The target was a bacterial plasmid stabilization protein.

Target sequence: MAKYRVAFSDRAKKEMLSLSEETFNRIAEGCKRLEENPIPDGKHIKKLKGYESLFRLRVGDYRIVFHWKGSEVNIATILTRQDFGKKY

Starting nanobody, numbered sequentially along the chain: QVQLVESGGGLVQAGGSLRLSCAASGLTVSDNIYGWFRQAPGKEREFVAAIYPSGSTFYADSVKGRFTISRDNSKNTQYLQMNSLKPEDTAVYYCAALRVSYSGGLSLSLYWGQGTQVTVSS

Modelled complex:
């Protein structure tokens, strides 16, 4: 059984539709790993400074922004490194 | 097992209308999001429209106000109504679906149709 439930916002779902097959598979695998461990490690998963319960997962040139409370992980948006830097 | 089949493409004069259909089989989960994408020769595939399980819709700026995405659950079919067509709308149009499933843990699957050609002449 998964330790955490990973859900996707409508925005994140639309962003997933837009990905190449290769990128989709890598990001999907990254999100699946959050079912077991969303804990920040300073590399792949970081807590975003200045936000409550907001984190990002790094997958190649992408940053997956997620909210995490209790056993719930909610994928908010999927951004390129460049767009992530502009917003966060 | 899962198939998406587009139809309704063709040749139309600028200012005209077309309705594209995307018939789905093997895909009945309520968590599906459906979208339309298009690709013109020599260009990258671009997003056109999406309809969410909730019924909410989203459109690319270039088609907003001209295109309408809808669905008929009884026919397991999605539609893209394209009005006020322009030559720049010429492309192969693809429907797509994202399936999110939790049976046996999180599973994400992306499905594409074969595409249907839309040609808008001036």
């Amino acid at each position: 059984m998964a330790k955490y439930r990973v859900a996707f916002s409508d925005r994140a779902k639309k962003e997933m539709l837009s990905l190449s097959e290769e990128t989709f598979n890598r990001i999907a695998e990254g999100c699946k790993r959050l079912e077991e461990n969303p804990i920040p490690d300073g590399k792949h998963i970081k807590k975003l400074k200045g936000y409550e319960s907001l984190f990002r997962l790094r997958v190649g040139d992408y940053r997956i922004v997620f909210h995490w409370k209790g056993s719930e992980v909610n994928i908010a948006t999927i951004l390129t490194r460049q767009d992530f830097g502009k917003k966060y | 097992q899962v198939q998406l089949v587009e139809s309704g493409g063709g040749l139309v004069q600028a200012g005209g209308s077309l309705r594209l259909s995307c018939a789905a089989s093997g895909l009945t989960v309520s968590d599906n999001i459906y979208g339309w994408f298009r690709q013109a020769p020599g260009k990258e595939r671009e997003f056109v429209a999406a309809i969410y399980p909730s019924g909410s819709t989203f459109y690319a700026d270039s088609v907003k106000g001209r295109f309408t995405i809808s669905r008929d659950n009884s026919k397991n079919t999605q539609y893209l109504q394209m009005n006020s067509l322009k030559p720049e709308d010429t492309a192969v149009y693809y429907c797509a679906a994202l399936r999110v499933s939790y049976s046996g843990g999180l599973s994400l699957s992306l499905y594409w149709g074969q595409g249907t050609q839309v040609t808008v002449s001036s």

All structures and all gains or losses in binding were computed predictions, and none was checked by experiment.

## Round 1: L98Y

With L98Y in CDR3, the nanobody was predicted to bind much worse than the starting design, which served as the first baseline. The leucine had rested against target K13, M16 and F24. The tyrosine variant could not be placed reliably on the target, so its contacts were unknown, but a large, rigid ring may not have fitted the space that leucine occupied.

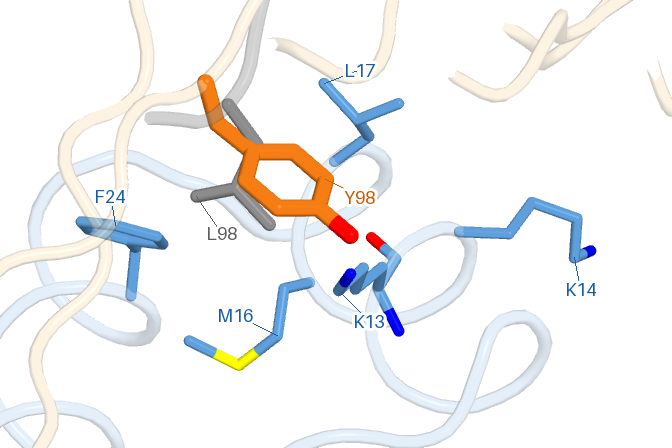
L98Y laid onto the earlier pose, with the old side chain in gray, the new one in orange and target K13, K14, M16, L17 and F24 in blue. In every panel, a dashed line is a polar contact in that particular model; some don't hold up in repeat predictions, and the text doesn't count them.

## Round 2: L98F

L98F, at the same position, greatly reduced predicted binding. Again no dependable pose emerged to compare with the leucine's packing on target K13, M16 and F24. Because phenylalanine lacks the tyrosine hydroxyl, the two results pointed to the bulk or shape of the ring as the likely problem.

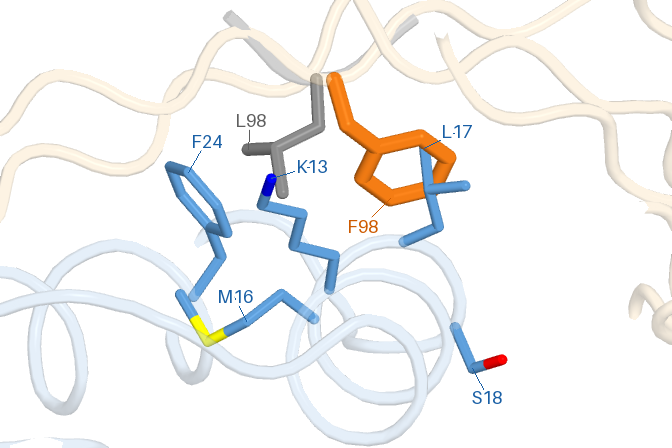
L98F laid onto the earlier pose, near target K13, M16, L17, S18 and F24.

## Round 3: F58E

The CDR2 replacement F58E improved predicted binding and became the baseline. Phenylalanine had only packed against target K14, whereas glutamate kept that contact and added a salt bridge to the lysine. Binder L108 also gained contact with target M16. Pairing the lysine's positive charge with a carboxylate was the most plausible source of the gain.

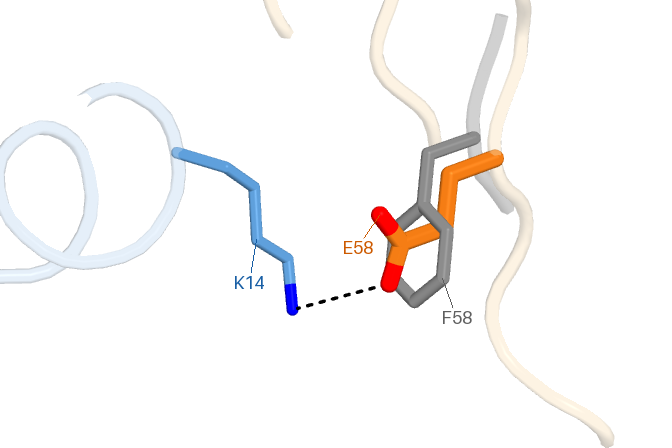
F58E beside target K14.

## Round 4: Y102H

Predicted binding was essentially unchanged by Y102H in CDR3, and the baseline kept its tyrosine. Histidine preserved the packing on target R5 and the hydrogen bond to the backbone of target V6, while trading packing on V6 for a hydrogen bond to R5. Nearby, contact with target M16 passed from binder L108 to L98. Either polar aromatic ring seemed able to serve this strand of the target.

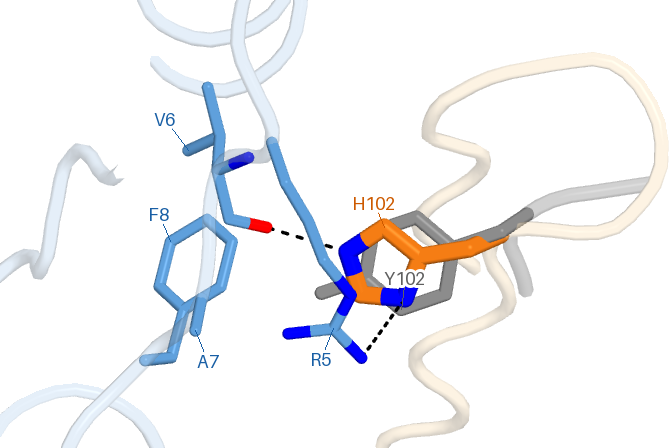
Y102H beside target R5, V6, A7 and F8.

## Round 5: L106Y

The CDR3 variant L106Y was predicted to bind much worse. Tyrosine retained the leucine's contacts with target V6, F8, C31 and E35, and added packing on K32 and hydrogen bonds to the target backbone at A28 and K32. However, binder V100 lost contact with target F8, and binder I33 with target K14 and L17. Accommodating the ring may have cost more elsewhere than it gained locally.

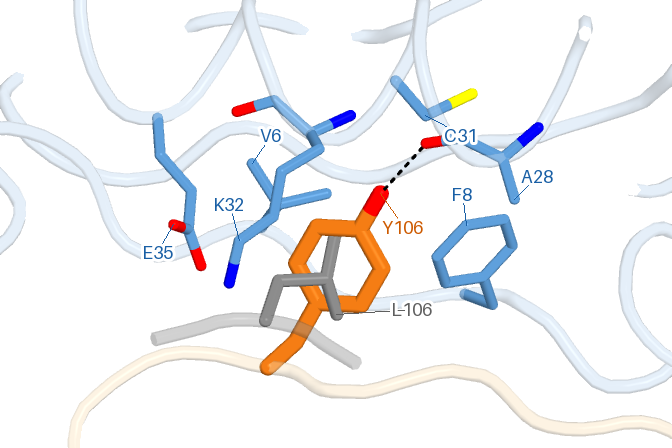
L106Y among target V6, F8, A28, C31, K32 and E35.

## Round 6: S54D

S54D in CDR2 reduced predicted binding. The serine had only grazed target D10, and aspartate brought a negative charge close to that acidic side chain. Repulsion was the likely cause, suggesting that even a position with little contact was sensitive to charge.

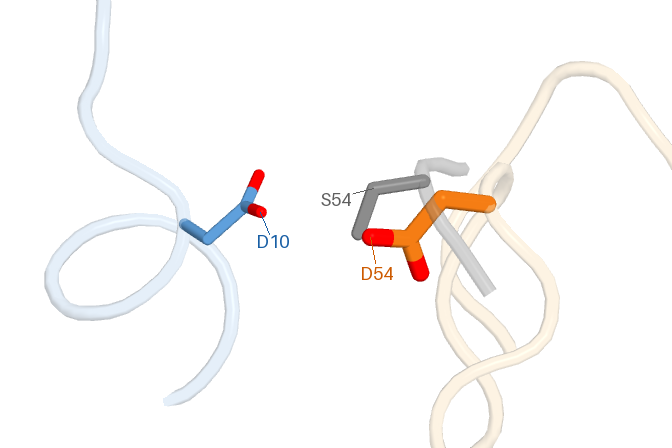
S54D beside target D10.

## Round 7: L108I

Predicted binding fell with L108I in CDR3. Leucine had covered a hydrophobic patch formed by target F8, M16, F24 and A28. Isoleucine no longer reached M16, which binder L98 contacted instead, and binder L106 lost its backbone hydrogen bond to target K32. Since the two side chains are the same size, branching closer to the backbone probably made the poorer fit.

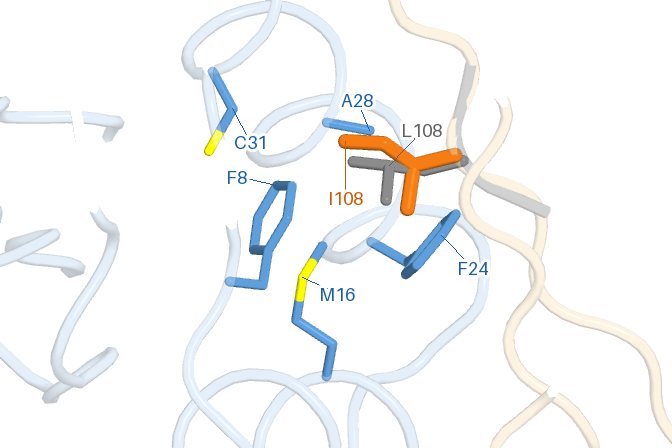
L108I among target F8, M16, F24, A28 and C31.

## Round 8: L110A

With L110A in CDR3, the nanobody was predicted to bind better, and this replacement joined F58E in the baseline. Leucine had touched target L17 and F24, while alanine reached only F24. Binder I33 also lost contact with target L17, and binder E58 stopped packing on target K14 but kept its salt bridge. These losses did not explain the improvement, although a smaller side chain may have relieved crowding.

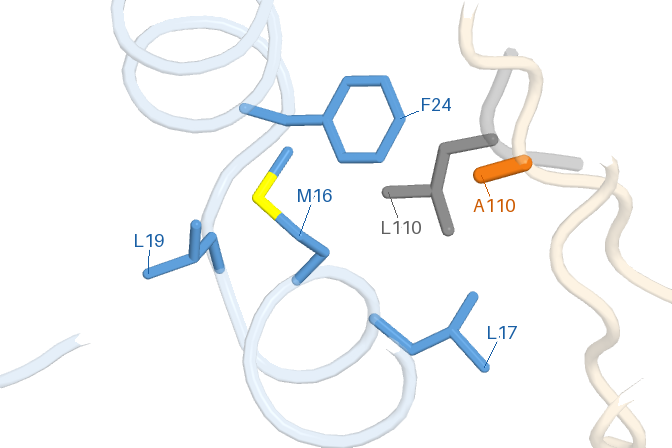
L110A near target M16, L17, L19 and F24.

## Round 9: G105Q

G105Q in CDR3 lowered predicted binding relative to the new baseline. Both glycine and glutamine made only marginal contact with target K32 and E35, so the contacts offered no explanation. Glycine can adopt backbone angles that are unfavorable for other residues, and the loop may have relied on that freedom.

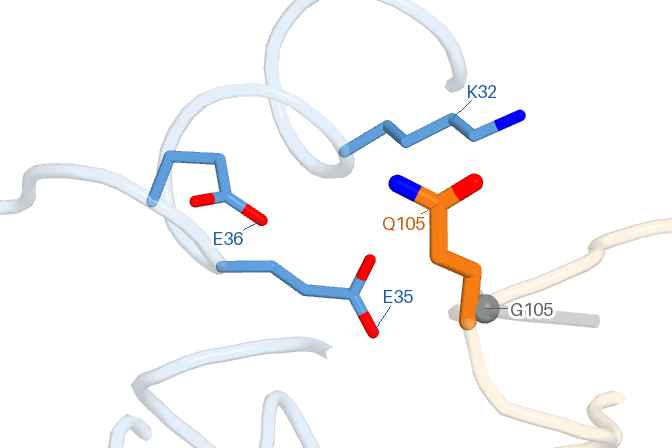
G105Q near target K32, E35 and E36.

## Round 10: G105R

The G105R variant was predicted to bind worse. Where glycine had hardly met the target, arginine packed against target A2 and formed salt bridges with E35 and E36, while binder L108 lost contact with target M16. Complementary charge apparently did not compensate for giving up glycine, consistent with a role for this position in shaping the loop.

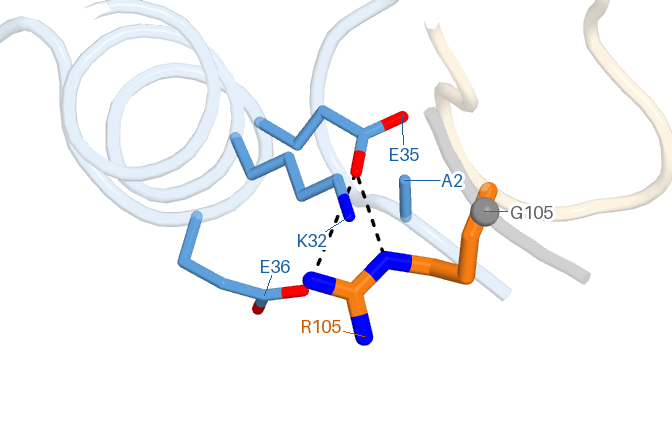
G105R near target A2, K32, E35 and E36.

## Round 11: L108M

The CDR3 replacement L108M reduced predicted binding. Methionine touched target F8, M16, F24 and A28 just as leucine had, leaving no lost contact to account for the result. Its more flexible chain may have been costlier to hold in place. Together with L108I, this suggested that the patch preferred the particular shape of leucine.

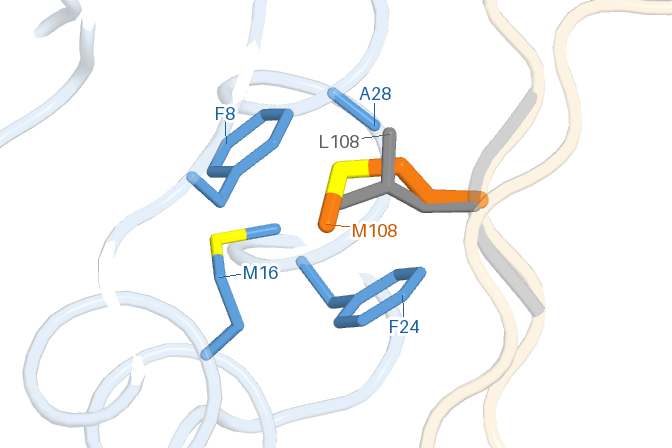
L108M among target F8, M16, F24 and A28.

## Round 12: I33R

Predicted binding dropped sharply with I33R in CDR1. Isoleucine had lain against target K13 and K14, whose long hydrocarbon stems can support nonpolar packing. The arginine variant gave no trustworthy model of the complex. A longer, positively charged side chain next to these lysines could have caused both crowding and repulsion.

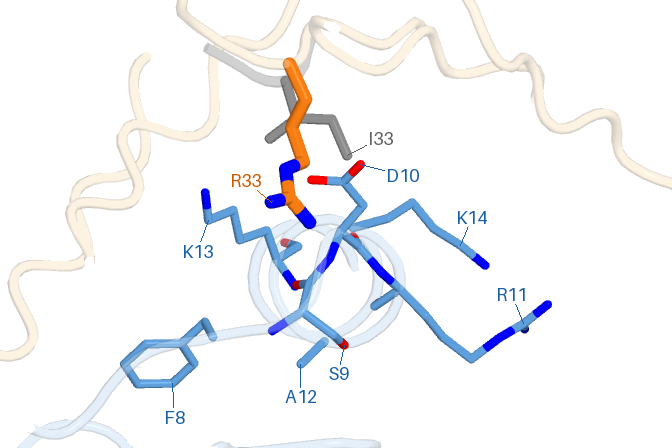
I33R laid onto the earlier pose, alongside target residues F8 through K14.

## Round 13: A110W

A110W in CDR3 reduced predicted binding, and alanine stayed in the baseline. Alanine had touched only target F24, whereas tryptophan also spread across target L17, L19, S20 and E21. Both leucine and tryptophan thus made more contact here than alanine yet fared worse, suggesting that bulk at this position hindered the seating of the binder.

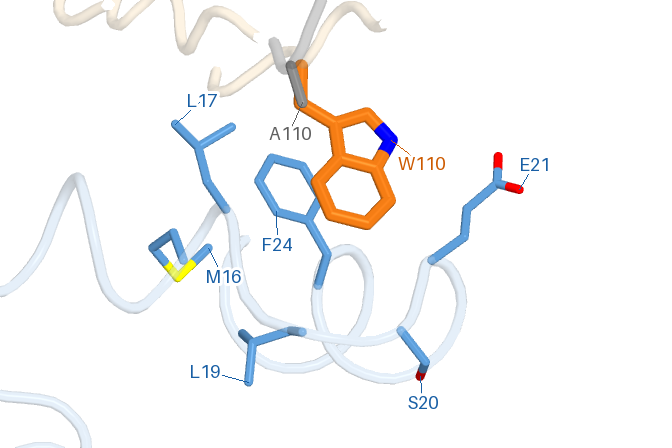
A110W near target M16, L17, L19, S20, E21 and F24.

## Round 14: V100T

The nanobody carrying V100T in CDR3 was predicted to bind much worse. Valine had packed against the ring of target F8, but threonine lost that contact and merely brushed target K13. The two residues have nearly the same shape, with a hydroxyl in place of a methyl group, so the large penalty probably reflected a need for a nonpolar surface at this spot.

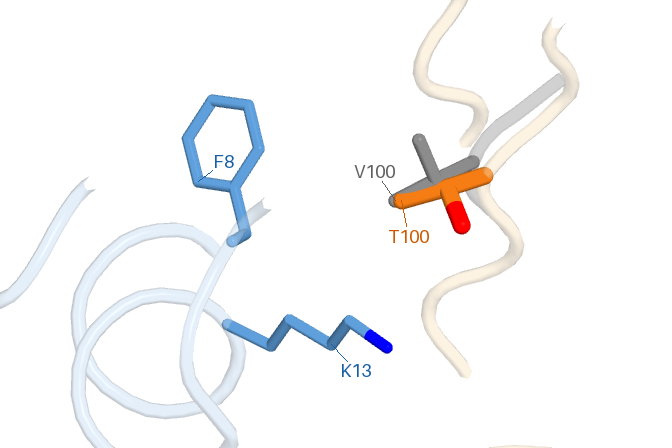
V100T near target F8 and K13.

## Round 15: L106I

L106I in CDR3 weakened predicted binding. Isoleucine kept the contacts with target V6, F8, K32 and E35 but did not reach C31. Binder Y102 also lost its packing on target R5 and V6 and its hydrogen bond to the V6 backbone, touching target A7 instead. As with L106Y, a change of shape here appeared to unsettle other parts of the interface.

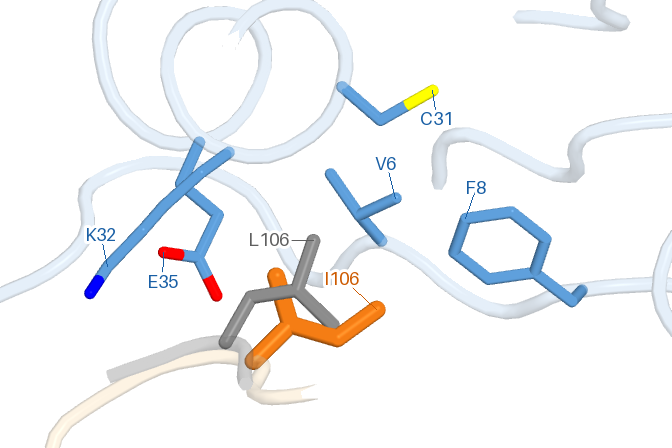
L106I among target V6, F8, C31, K32 and E35.

## Round 16: G105D

Predicted binding was reduced by G105D in CDR3. Glycine had sat at the fringe of target K32 and E35, and aspartate placed a like charge near E35. Repulsion may have contributed, but neutral, positive and negative replacements had all fared worse, making the loss of glycine the simplest shared explanation.

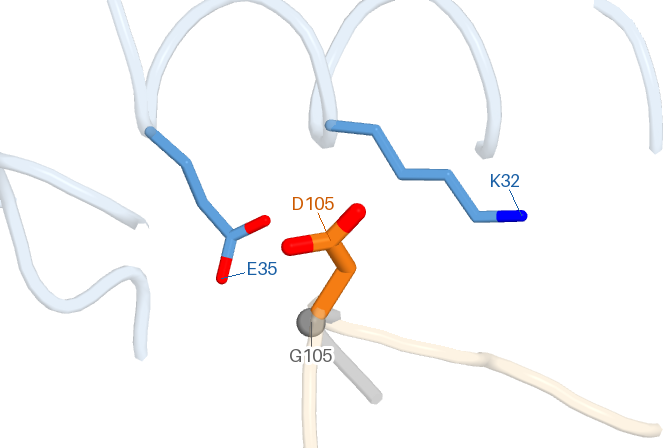
G105D near target K32 and E35.

## Round 17: Y102M

The CDR3 variant Y102M was predicted to bind worse. Methionine lay against target R5 and A7 but lost the tyrosine's packing on target V6 and the hydrogen bond to its backbone. Histidine had given up the same packing without penalty while keeping that bond, so the hydrogen bond, perhaps aided by a flat ring, seemed to be the important feature.

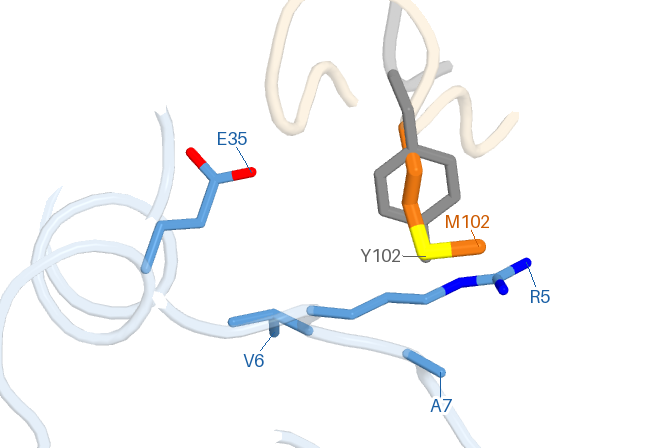
Y102M near target R5, V6, A7 and E35.

## Round 18: Y52W

Y52W in CDR2 strongly reduced predicted binding. Tyrosine had rested on target D10, and tryptophan reached both D10 and K13. However, the nanobody shifted on the target, and its framework residue F37 lost contact with target S18. The larger ring probably made room for itself by displacing the binder from a more favorable position.

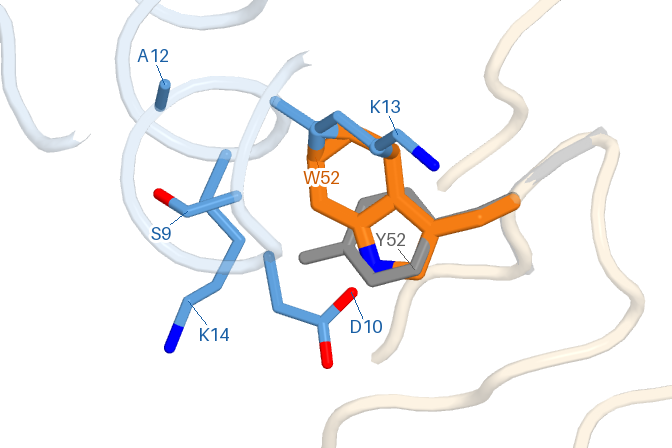
Y52W with the old binder laid onto the new pose, near target S9, D10, A12, K13 and K14.

## Round 19: E58Y

With E58Y in CDR2, predicted binding was much worse, and glutamate was retained. The replacement removed the carboxylate that had paired with target K14, and no reliable pose was obtained. Glutamate had now outperformed both phenylalanine and tyrosine, which supported the inference that this lysine was better matched by an opposite charge than by an aromatic ring.

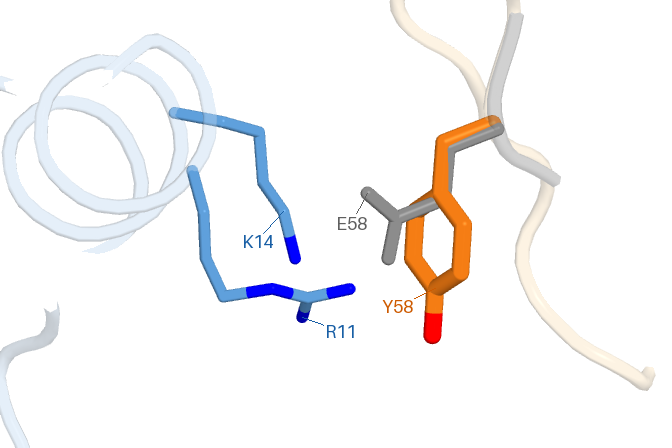
E58Y laid onto the earlier pose, near target R11 and K14.

## Final design and target preferences

The best design carried F58E/L110A. It was predicted to bind much better than the starting nanobody, and its interface was modelled with confidence.

Final sequence: QVQLVESGGGLVQAGGSLRLSCAASGLTVSDNIYGWFRQAPGKEREFVAAIYPSGSTEYADSVKGRFTISRDNSKNTQYLQMNSLKPEDTAVYYCAALRVSYSGGLSLSAYWGQGTQVTVSS

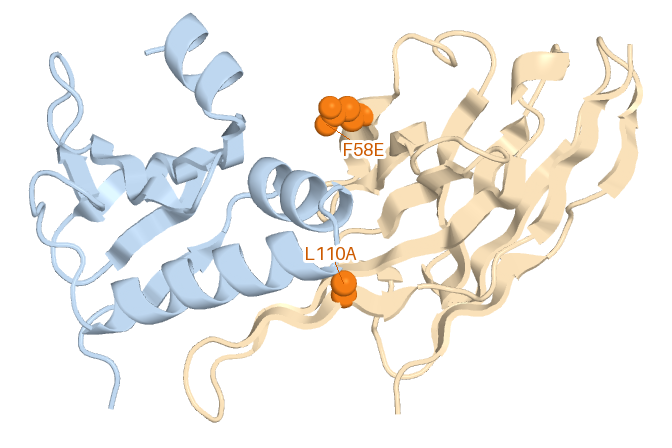
The final complex, with the target in pale blue, the binder in pale orange and the F58E/L110A side chains as orange spheres.

The predictions favored a binder whose CDR3 presented closely fitted aliphatic side chains to the target's hydrophobic face. Binder L98 met target K13, L17 and F24, while binder V100, L106 and L108 gathered around target F8, with the leucines extending to target V6, C31, M16 and A28. Binder I33, F37, F47, Y52, A96 and W112 added packing along the target helix from D10 to S18. Around this core, the preferred binder residues were an acid at position 58 opposite target K14, a hydrogen-bonding ring at 102 for the backbone of target V6, glycine at 105 and a small side chain at 110.

The predictions disfavored larger rings at binder positions 52, 98, 106 and 110, added polarity at 100, and even close relatives of leucine at 106 and 108. They also argued against positive charge beside target K13 and K14 and negative charge beside target D10 or E35. Overall, they favored matching the target's shape and charge over simply adding contacts.